Client: The target is a DUF2442 domain-containing protein from Eubacteriales, possibly just one domain of it. The site lies mainly along its strands, with a loop and helical residues alongside, and the binder is a nanobody.

Target sequence: MTGPPIKSVAAHRGYILRVEWRNGSATLLNMRPKLQSLRFGALRDEAVWKSVTTDGRTIRWIDAMGFPYEMAEYEVNQFASGL

Starting nanobody: AVQLQASGGGFVQPGGSLRLSCAASGFTISDYVMGWFRQAPGKEREFVSAIFVDPGITYYADSVKGRFTISRDNSKNTVYLQMNSLRAEDTATYYCARMRESFNVGDWTDSAVDVWGQGTQVTVSS

Folding the sequences together gives this model.
Amino acid sequence: MTGPPIKSVAAHRGYILRVEWRNGSATLLNMRPKLQSLRFGALRDEAVWKSVTTDGRTIRWIDAMGFPYEMAEYEVNQFASGL
Amino acid sequence: AVQLQASGGGFVQPGGSLRLSCAASGFTISDYVMGWFRQAPGKEREFVSAIFVDPGITYYADSVKGRFTISRDNSKNTVYLQMNSLRAEDTATYYCARMRESFNVGDWTDSAVDVWGQGTQVTVSS
Repeated sequence: MTGPPIKSVAAHRGYILRVEWRNGSATLLNMRPKLQSLRFGALRDEAVWKSVTTDGRTIRWIDAMGFPYEMAEYEVNQFASGL
Repeated sequence: AVQLQASGGGFVQPGGSLRLSCAASGFTISDYVMGWFRQAPGKEREFVSAIFVDPGITYYADSVKGRFTISRDNSKNTVYLQMNSLRAEDTATYYCARMRESFNVGDWTDSAVDVWGQGTQVTVSS
């Protein structure tokens, strides 16, 4: 079961991701610790970082080669709780 | 050492104005969400306002919307709270806070705070 849909995402300086939910709330995520992983290392490229979009359930970045990097909606809440 | 120094409290008549300052040291405010909380005698500490400093996105408790304005001066590493149209129920100790780097913005609780400043007293009385 999913939570509220994602309304929008924004990439801010210092690799802070703002996720706005359709219920009007928002979550801020510091993505810097994730940049050491193979999963999210490509986000170090500012163009990749700023490419962030959402389809309402998934957050996606696209690198220059067209490869997608994704974060699921449930991971937003998991990361925000300090895990 | 990370420190937050709140100042600018005082006595003011109902309808008056005060400006609080929060000078930060040991970190750069532009990397954070900075906030103000307050605690009236006998009550739990409550959220007042916050600013996601670099983009400048602001948040307000419903009780202060339209009366209080949060702002910052990055060159002084300082956050401000302009309080207008003050009422007796605004009487409280006001605390500056640095919020956690990851948190739910709608959950403005003490658990979302990373660093607390010392309080400054605001008293609204005729």

Consultant: Every structure and binding outcome here comes from computation rather than experiment. Numbering is sequential along each chain, with no antibody scheme. The binder's CDR1 and CDR2 loops start beside target H12 and R13, while CDR3 pairs backbone to backbone with the target strand carrying A26 and L28.

Client: The first step changes P to Y at position 55 and R to K at position 100. Binder P55 rests against target H12, and R100 hydrogen-bonds to the backbone of target A80. Does this damage the interface?

Consultant: Yes, binding likely suffers, so the starting design stays. No reliable pose emerges, and neither mutation can be singled out.

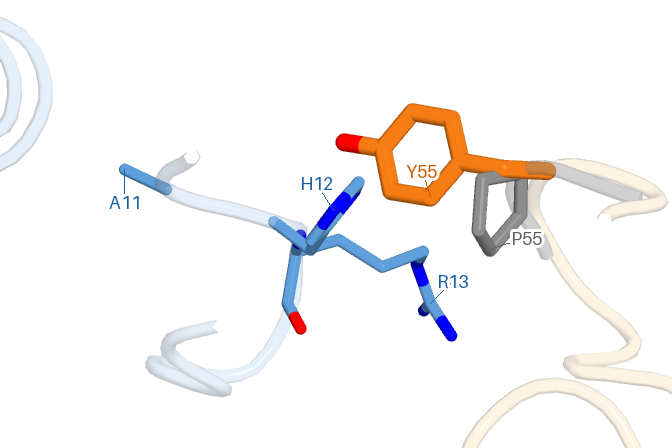
P to Y at position 55, overlaid on the earlier pose near target H12 and R13, with the old side chain gray, the new one orange and target residues blue. In every panel, a dashed line is a polar contact in that particular model; the text goes by what most predictions agree on, which may be fewer bonds.

Client: What happens to affinity with only R to T at position 100, the CDR3 residue reaching target A80?

Consultant: Predicted affinity falls. The pose is uncertain, though threonine may be too short to keep arginine's hydrogen bond while offering nothing in exchange.

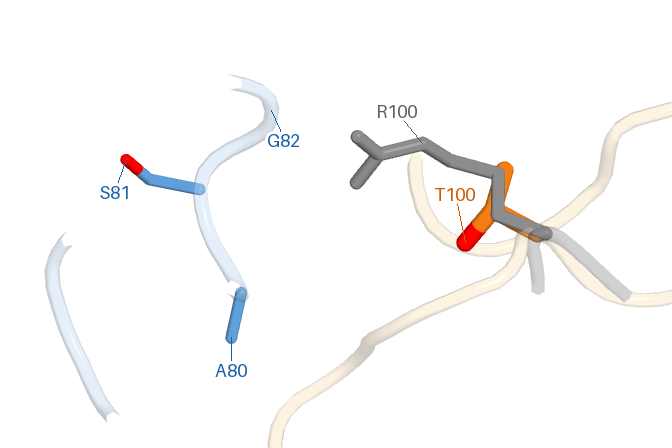
R to T at position 100, overlaid on the earlier pose near target A80, S81 and G82.

Client: Binder D54 forms a salt bridge with target R13, and F103 both packs against target L28 and pairs with its backbone. Is D to L at position 54 with F to S at position 103 worth pursuing?

Consultant: No, it is predicted to bind far worse, with no dependable pose. Losing the charge pair, the aromatic packing or both could be responsible.

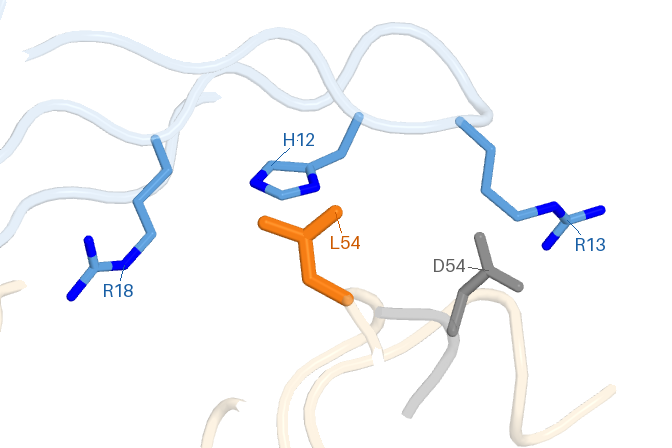
D to L at position 54, overlaid on the earlier pose near target H12, R13 and R18.

Client: Next come S to G at position 102 and V to L at position 105. The serine touches target L29 and A80 and bonds to the N30 backbone; the valine pairs with target A26 and touches L28. How does this compare with the best design so far?

Consultant: It falls short in predicted affinity and cannot be placed with confidence. Glycine may loosen the paired stretch, or leucine may crowd it.

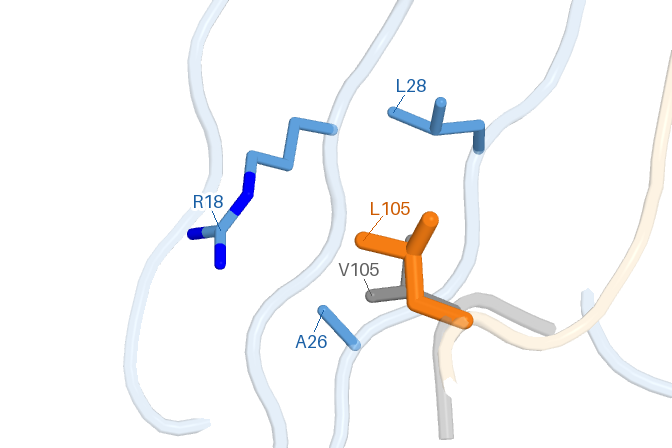
V to L at position 105, with target R18, A26 and L28.

Client: Binder V33 grazes target L28, while E101 hydrogen-bonds to target N30 and forms a salt bridge with R32. Is binding preserved, improved or reduced by V to I at position 33 and E to L at position 101?

Consultant: Roughly preserved in the prediction, so the starting design stays. The pose shifts: I33 skims target I16 and N30, and L101 pairs with the target's N30 backbone and touches P33 and F79. Binder D54 picks up target R32, but F52 leaves target H12 and L28, so gains and losses may cancel.

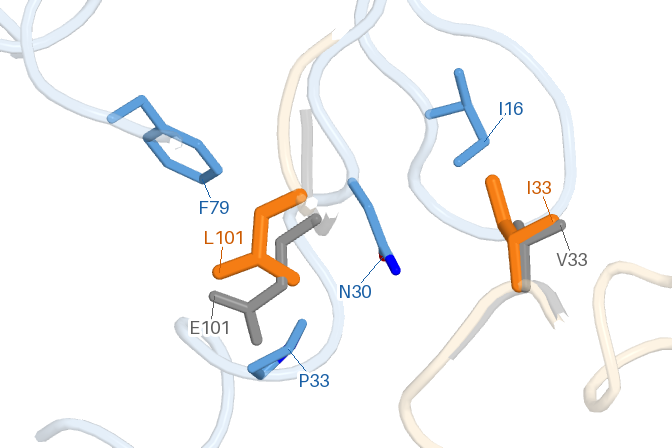
E to L at position 101 and V to I at position 33, with the old binder overlaid on the new pose near target I16, N30, P33 and F79.

Client: Does R to D at position 100 with E to G at position 101 damage the interface? The old pair contacts target A80, N30 and R32.

Consultant: No, it likely benefits binding, and this becomes the best design so far. In a shifted pose, D100 takes over the salt bridge to target R32 and bonds through its backbone to N30, while G101 makes only faint contact. Binder S30, D31 and F52 gain packing against target R13, G14 and R18 respectively, although D54 loses its salt bridge. Aspartate plausibly suits the nearby positive charge, and glycine may let the loop settle, but their contributions are not separated.

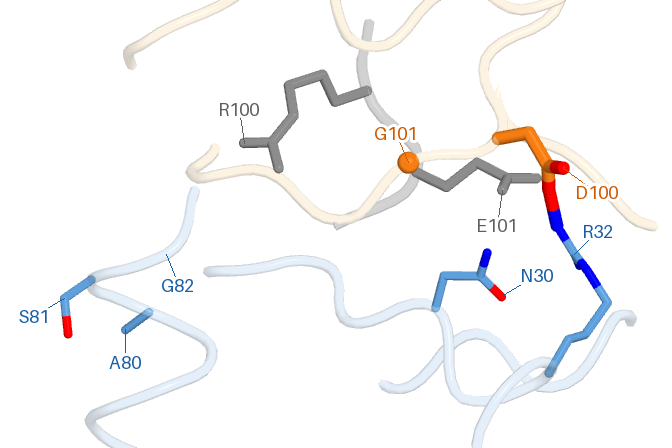
R to D at position 100 and E to G at position 101, with target N30, R32 and A80.

Client: In that design, D54 still lies against target R13, and N104 hydrogen-bonds to target T27. What happens to affinity with D to Y at position 54 and N to W at position 104?

Consultant: Predicted affinity falls sharply, and no trustworthy pose remains. Both mutations replace small polar residues with large rings, which may not fit.

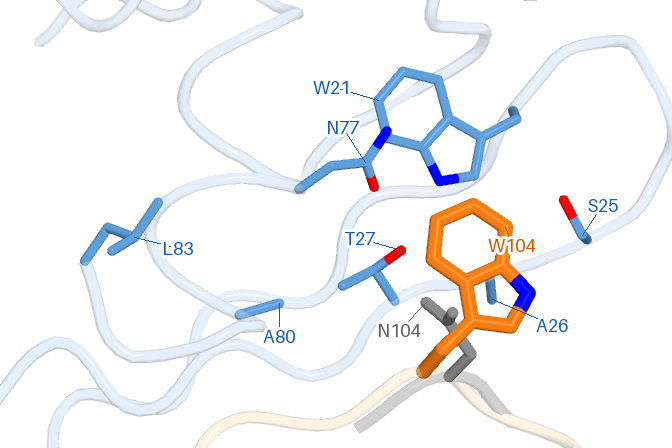
N to W at position 104, with target W21, S25, A26 and T27.

Client: Is D to S at position 31 with F to R at position 52 worth pursuing? The aspartate forms a salt bridge with target R13 and touches G14; the phenylalanine covers target H12, I16, R18 and L28.

Consultant: No, it is expected to bind far worse. The pose is unresolved, but removing an acid and adding a positive charge near the target's arginines is plausibly unfavorable.

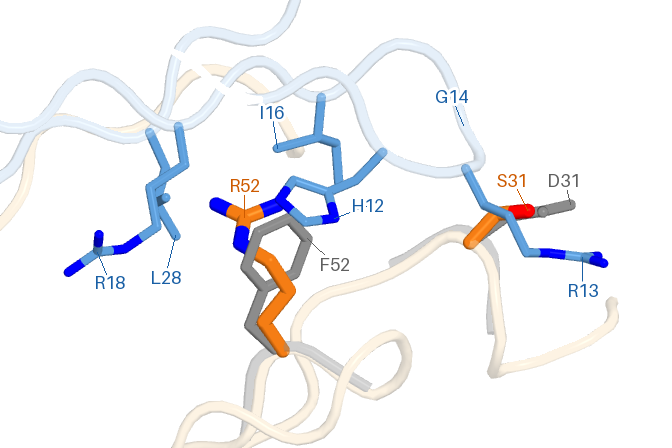
F to R at position 52 and D to S at position 31, overlaid on the earlier pose near target H12, R13, I16, R18 and L28.

Client: How does P to I at position 55 with D to E at position 100 compare with the best design so far? The proline touches target H12, and the aspartate holds target N30 and R32.

Consultant: It falls far short in the prediction, without a convincing pose. Glutamate keeps the charge, so its extra length or the loss of proline's rigidity may be the trouble.

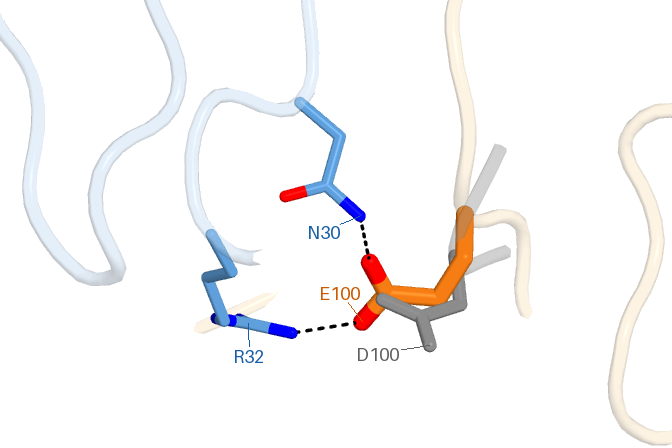
D to E at position 100, with target N30 and R32.

Client: Binder F52 spans target H12, I16, R18 and L28, and D100 pairs with target R32. Is binding preserved, improved or reduced by F to I at position 52 and D to R at position 100?

Consultant: Preserved, as modelled, and the pair is not adopted. I52 packs against target L28, while R100 loses the salt bridge and only brushes target A80. New hydrogen bonds, from Y59 to target R18 and from G101 to target N30, may compensate.

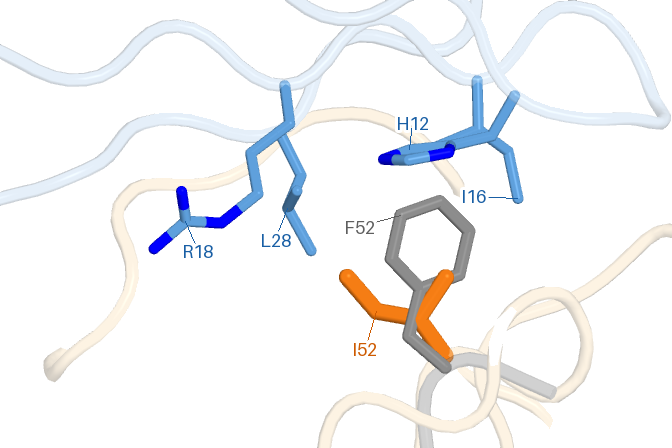
F to I at position 52, with target H12, I16, R18 and L28.

Client: Binder S30 leans on target R13, and G101 lightly touches target L28 and N30. Does S to D at position 30 with G to E at position 101 damage the interface?

Consultant: Yes, binding likely suffers badly, and no clear pose emerges. Glutamate sits at 101 in the starting design, but it may fit poorly beside D100. The mutation at 30 could equally be at fault.

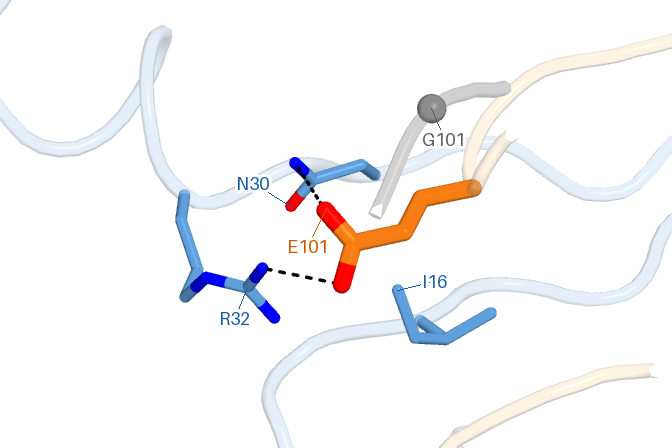
G to E at position 101, with target I16, N30 and R32.

Client: What happens to affinity with F to I at position 52 alone, replacing the ring over target H12, I16, R18 and L28?

Consultant: Predicted affinity rises, making this the best design so far. I52 keeps only target H12 and L28, so the contacts alone do not explain the gain; a compact hydrophobic side chain may fit more comfortably. It also suggests that arginine at 100 cancels this benefit in the earlier pairing.

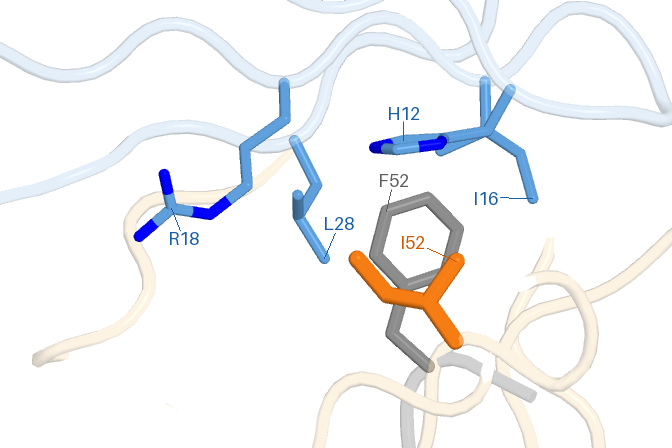
F to I at position 52, beside target H12, I16, R18 and L28.

Client: Is T to Q at position 28 with S to I at position 102 worth pursuing? The threonine grazes target R13; the serine touches target L29 and bonds to the N30 backbone.

Consultant: No, it is predicted to bind worse. Binder Q28 stays peripheral, S30 gains a hydrogen bond to target R13, and I102 reaches target L29, F79 and A80. The added packing may not repay the loss of serine's bond to target N30, though this step does not isolate that.

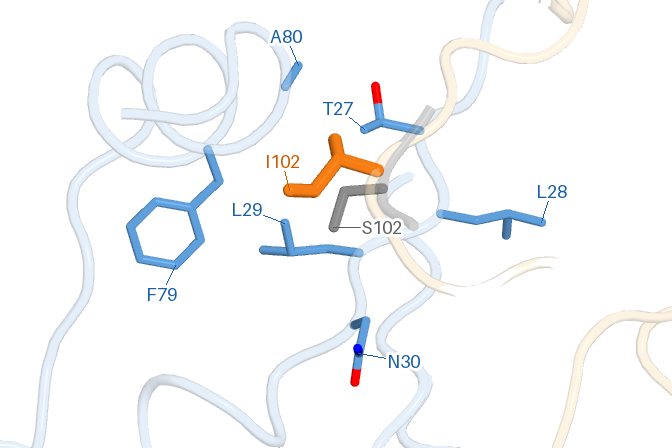
S to I at position 102, with target L29, N30, F79 and A80.

Client: How does F to W at position 103, which lies against target L28 and pairs with its backbone, compare with the best design so far?

Consultant: It matches it closely in predicted affinity, so phenylalanine stays. W103 keeps the backbone bond but loses the packing, while binder W108 now meets target L28, perhaps making up the difference.

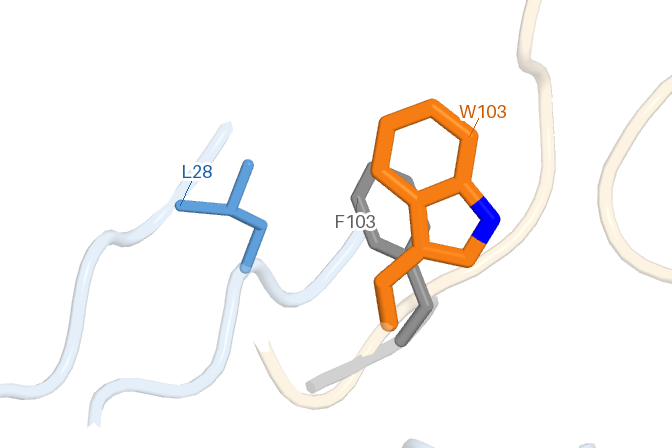
F to W at position 103, with target L28.

Client: Binder G101 hardly contacts target L28 and N30. Is binding preserved, improved or reduced by G to P at position 101?

Consultant: Greatly reduced, by prediction. P101 still skims target N30, but neighboring D100 loses its hydrogen bonds to that residue and its salt bridge to target R32. Proline restricts the backbone and lacks an amide hydrogen, so it probably disrupts the loop shape that positions D100.

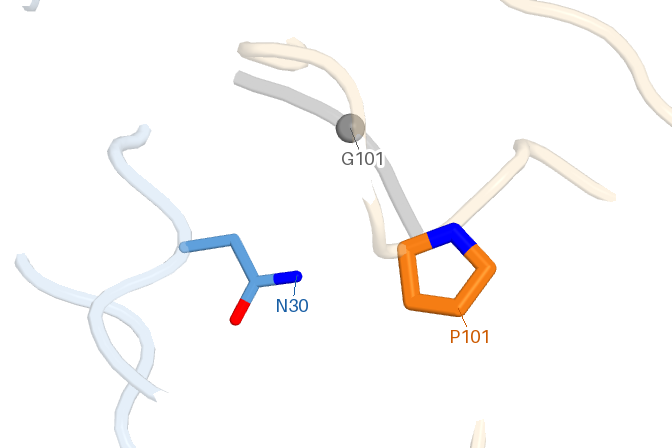
G to P at position 101, with target N30.

Client: Does G to D at position 106 with D to S at position 107 damage the interface? Neither CDR3 residue has a lasting target contact.

Consultant: No, it likely benefits binding, and both mutations join the best design so far. D106 hydrogen-bonds to target S25, and binder N104 gains bonds to target S25 and the A26 backbone. Extending this polar network may explain the gain, although S107, still without steady contact, could help indirectly.

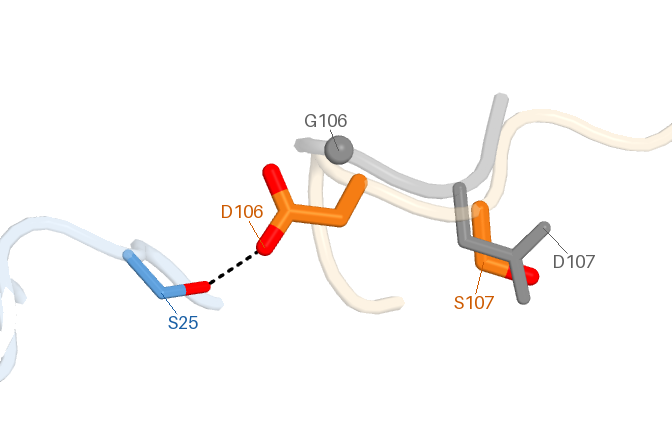
G to D at position 106 and D to S at position 107, with target S25.

Client: What happens to affinity with T to S at position 109, which makes no consistent contact with the target?

Consultant: Predicted affinity holds steady, and threonine stays. Serine does not engage the target either, which probably explains the indifference.

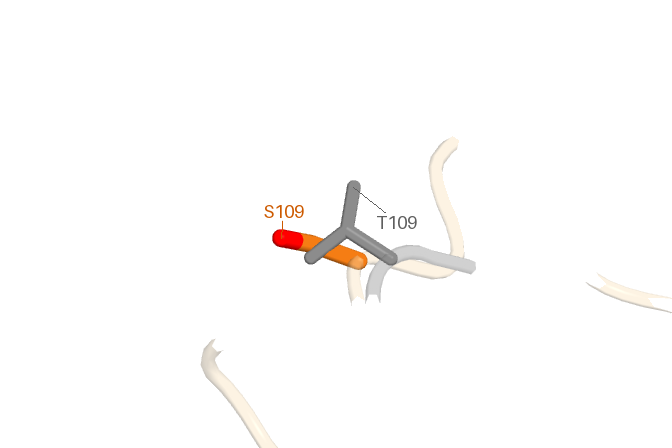
T to S at position 109, with no target residue close enough to draw.

Client: Is D to R at position 100 with D to G at position 106 worth pursuing? The former aspartate holds target N30 and R32, the latter target S25.

Consultant: No, it is predicted to bind far worse. R100 keeps its backbone bond to target N30 but loses the salt bridge. G106 disengages, and N104 loses its bonds to target S25 and A26. Weakening both ends of this CDR3 stretch probably accounts for the drop.

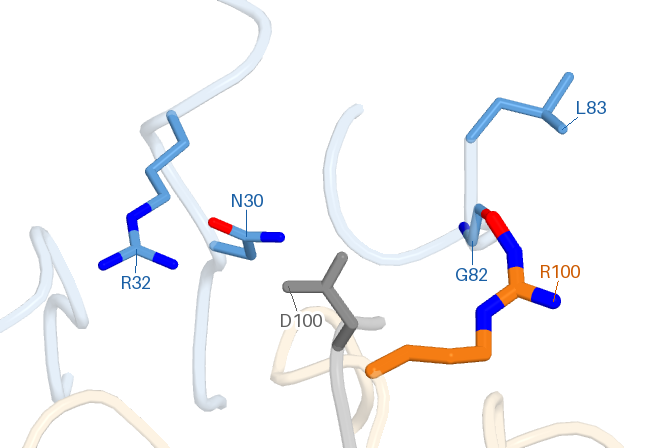
D to R at position 100, with target N30, R32, G82 and L83.

Client: Which design is best overall?

Consultant: The one carrying F to I at position 52, R to D at position 100, E to G at position 101, G to D at position 106 and D to S at position 107. It is predicted to bind far better than the start, with a confidently modelled interface.

Final sequence: AVQLQASGGGFVQPGGSLRLSCAASGFTISDYVMGWFRQAPGKEREFVSAIIVDPGITYYADSVKGRFTISRDNSKNTVYLQMNSLRAEDTATYYCARMDGSFNVDSWTDSAVDVWGQGTQVTVSS

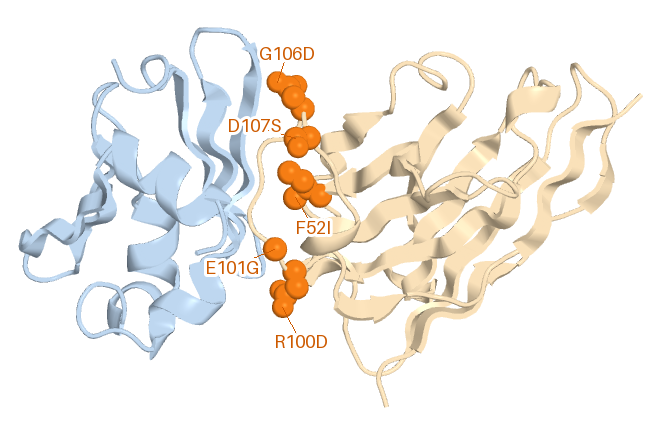
The whole final complex, with the target pale blue, the binder pale orange and side chains that differ from the start as orange spheres.

Client: What does this target want from a binder?

Consultant: The predictions favor a CDR3 running along the target strand, with hydrophobic residues at 103 and 105 pairing with target L28 and A26. Polar contacts surround them: aspartate at 100 for target R32 and N30, serine at 102 for the N30 backbone, asparagine at 104 for S25 and T27, and aspartate at 106 for S25. Beside D100, they favor glycine at 101. In the other loops, they prefer isoleucine to phenylalanine at 52, against target H12 and L28, and retain D31 and D54 by target R13 and P55 by target H12.

They argue most directly against proline at 101, and against threonine or arginine at 100. Paired mutations also caution, less certainly, against a positive charge at 52, glutamate at 100, and bulky replacements at 54, 55, 102 or 104.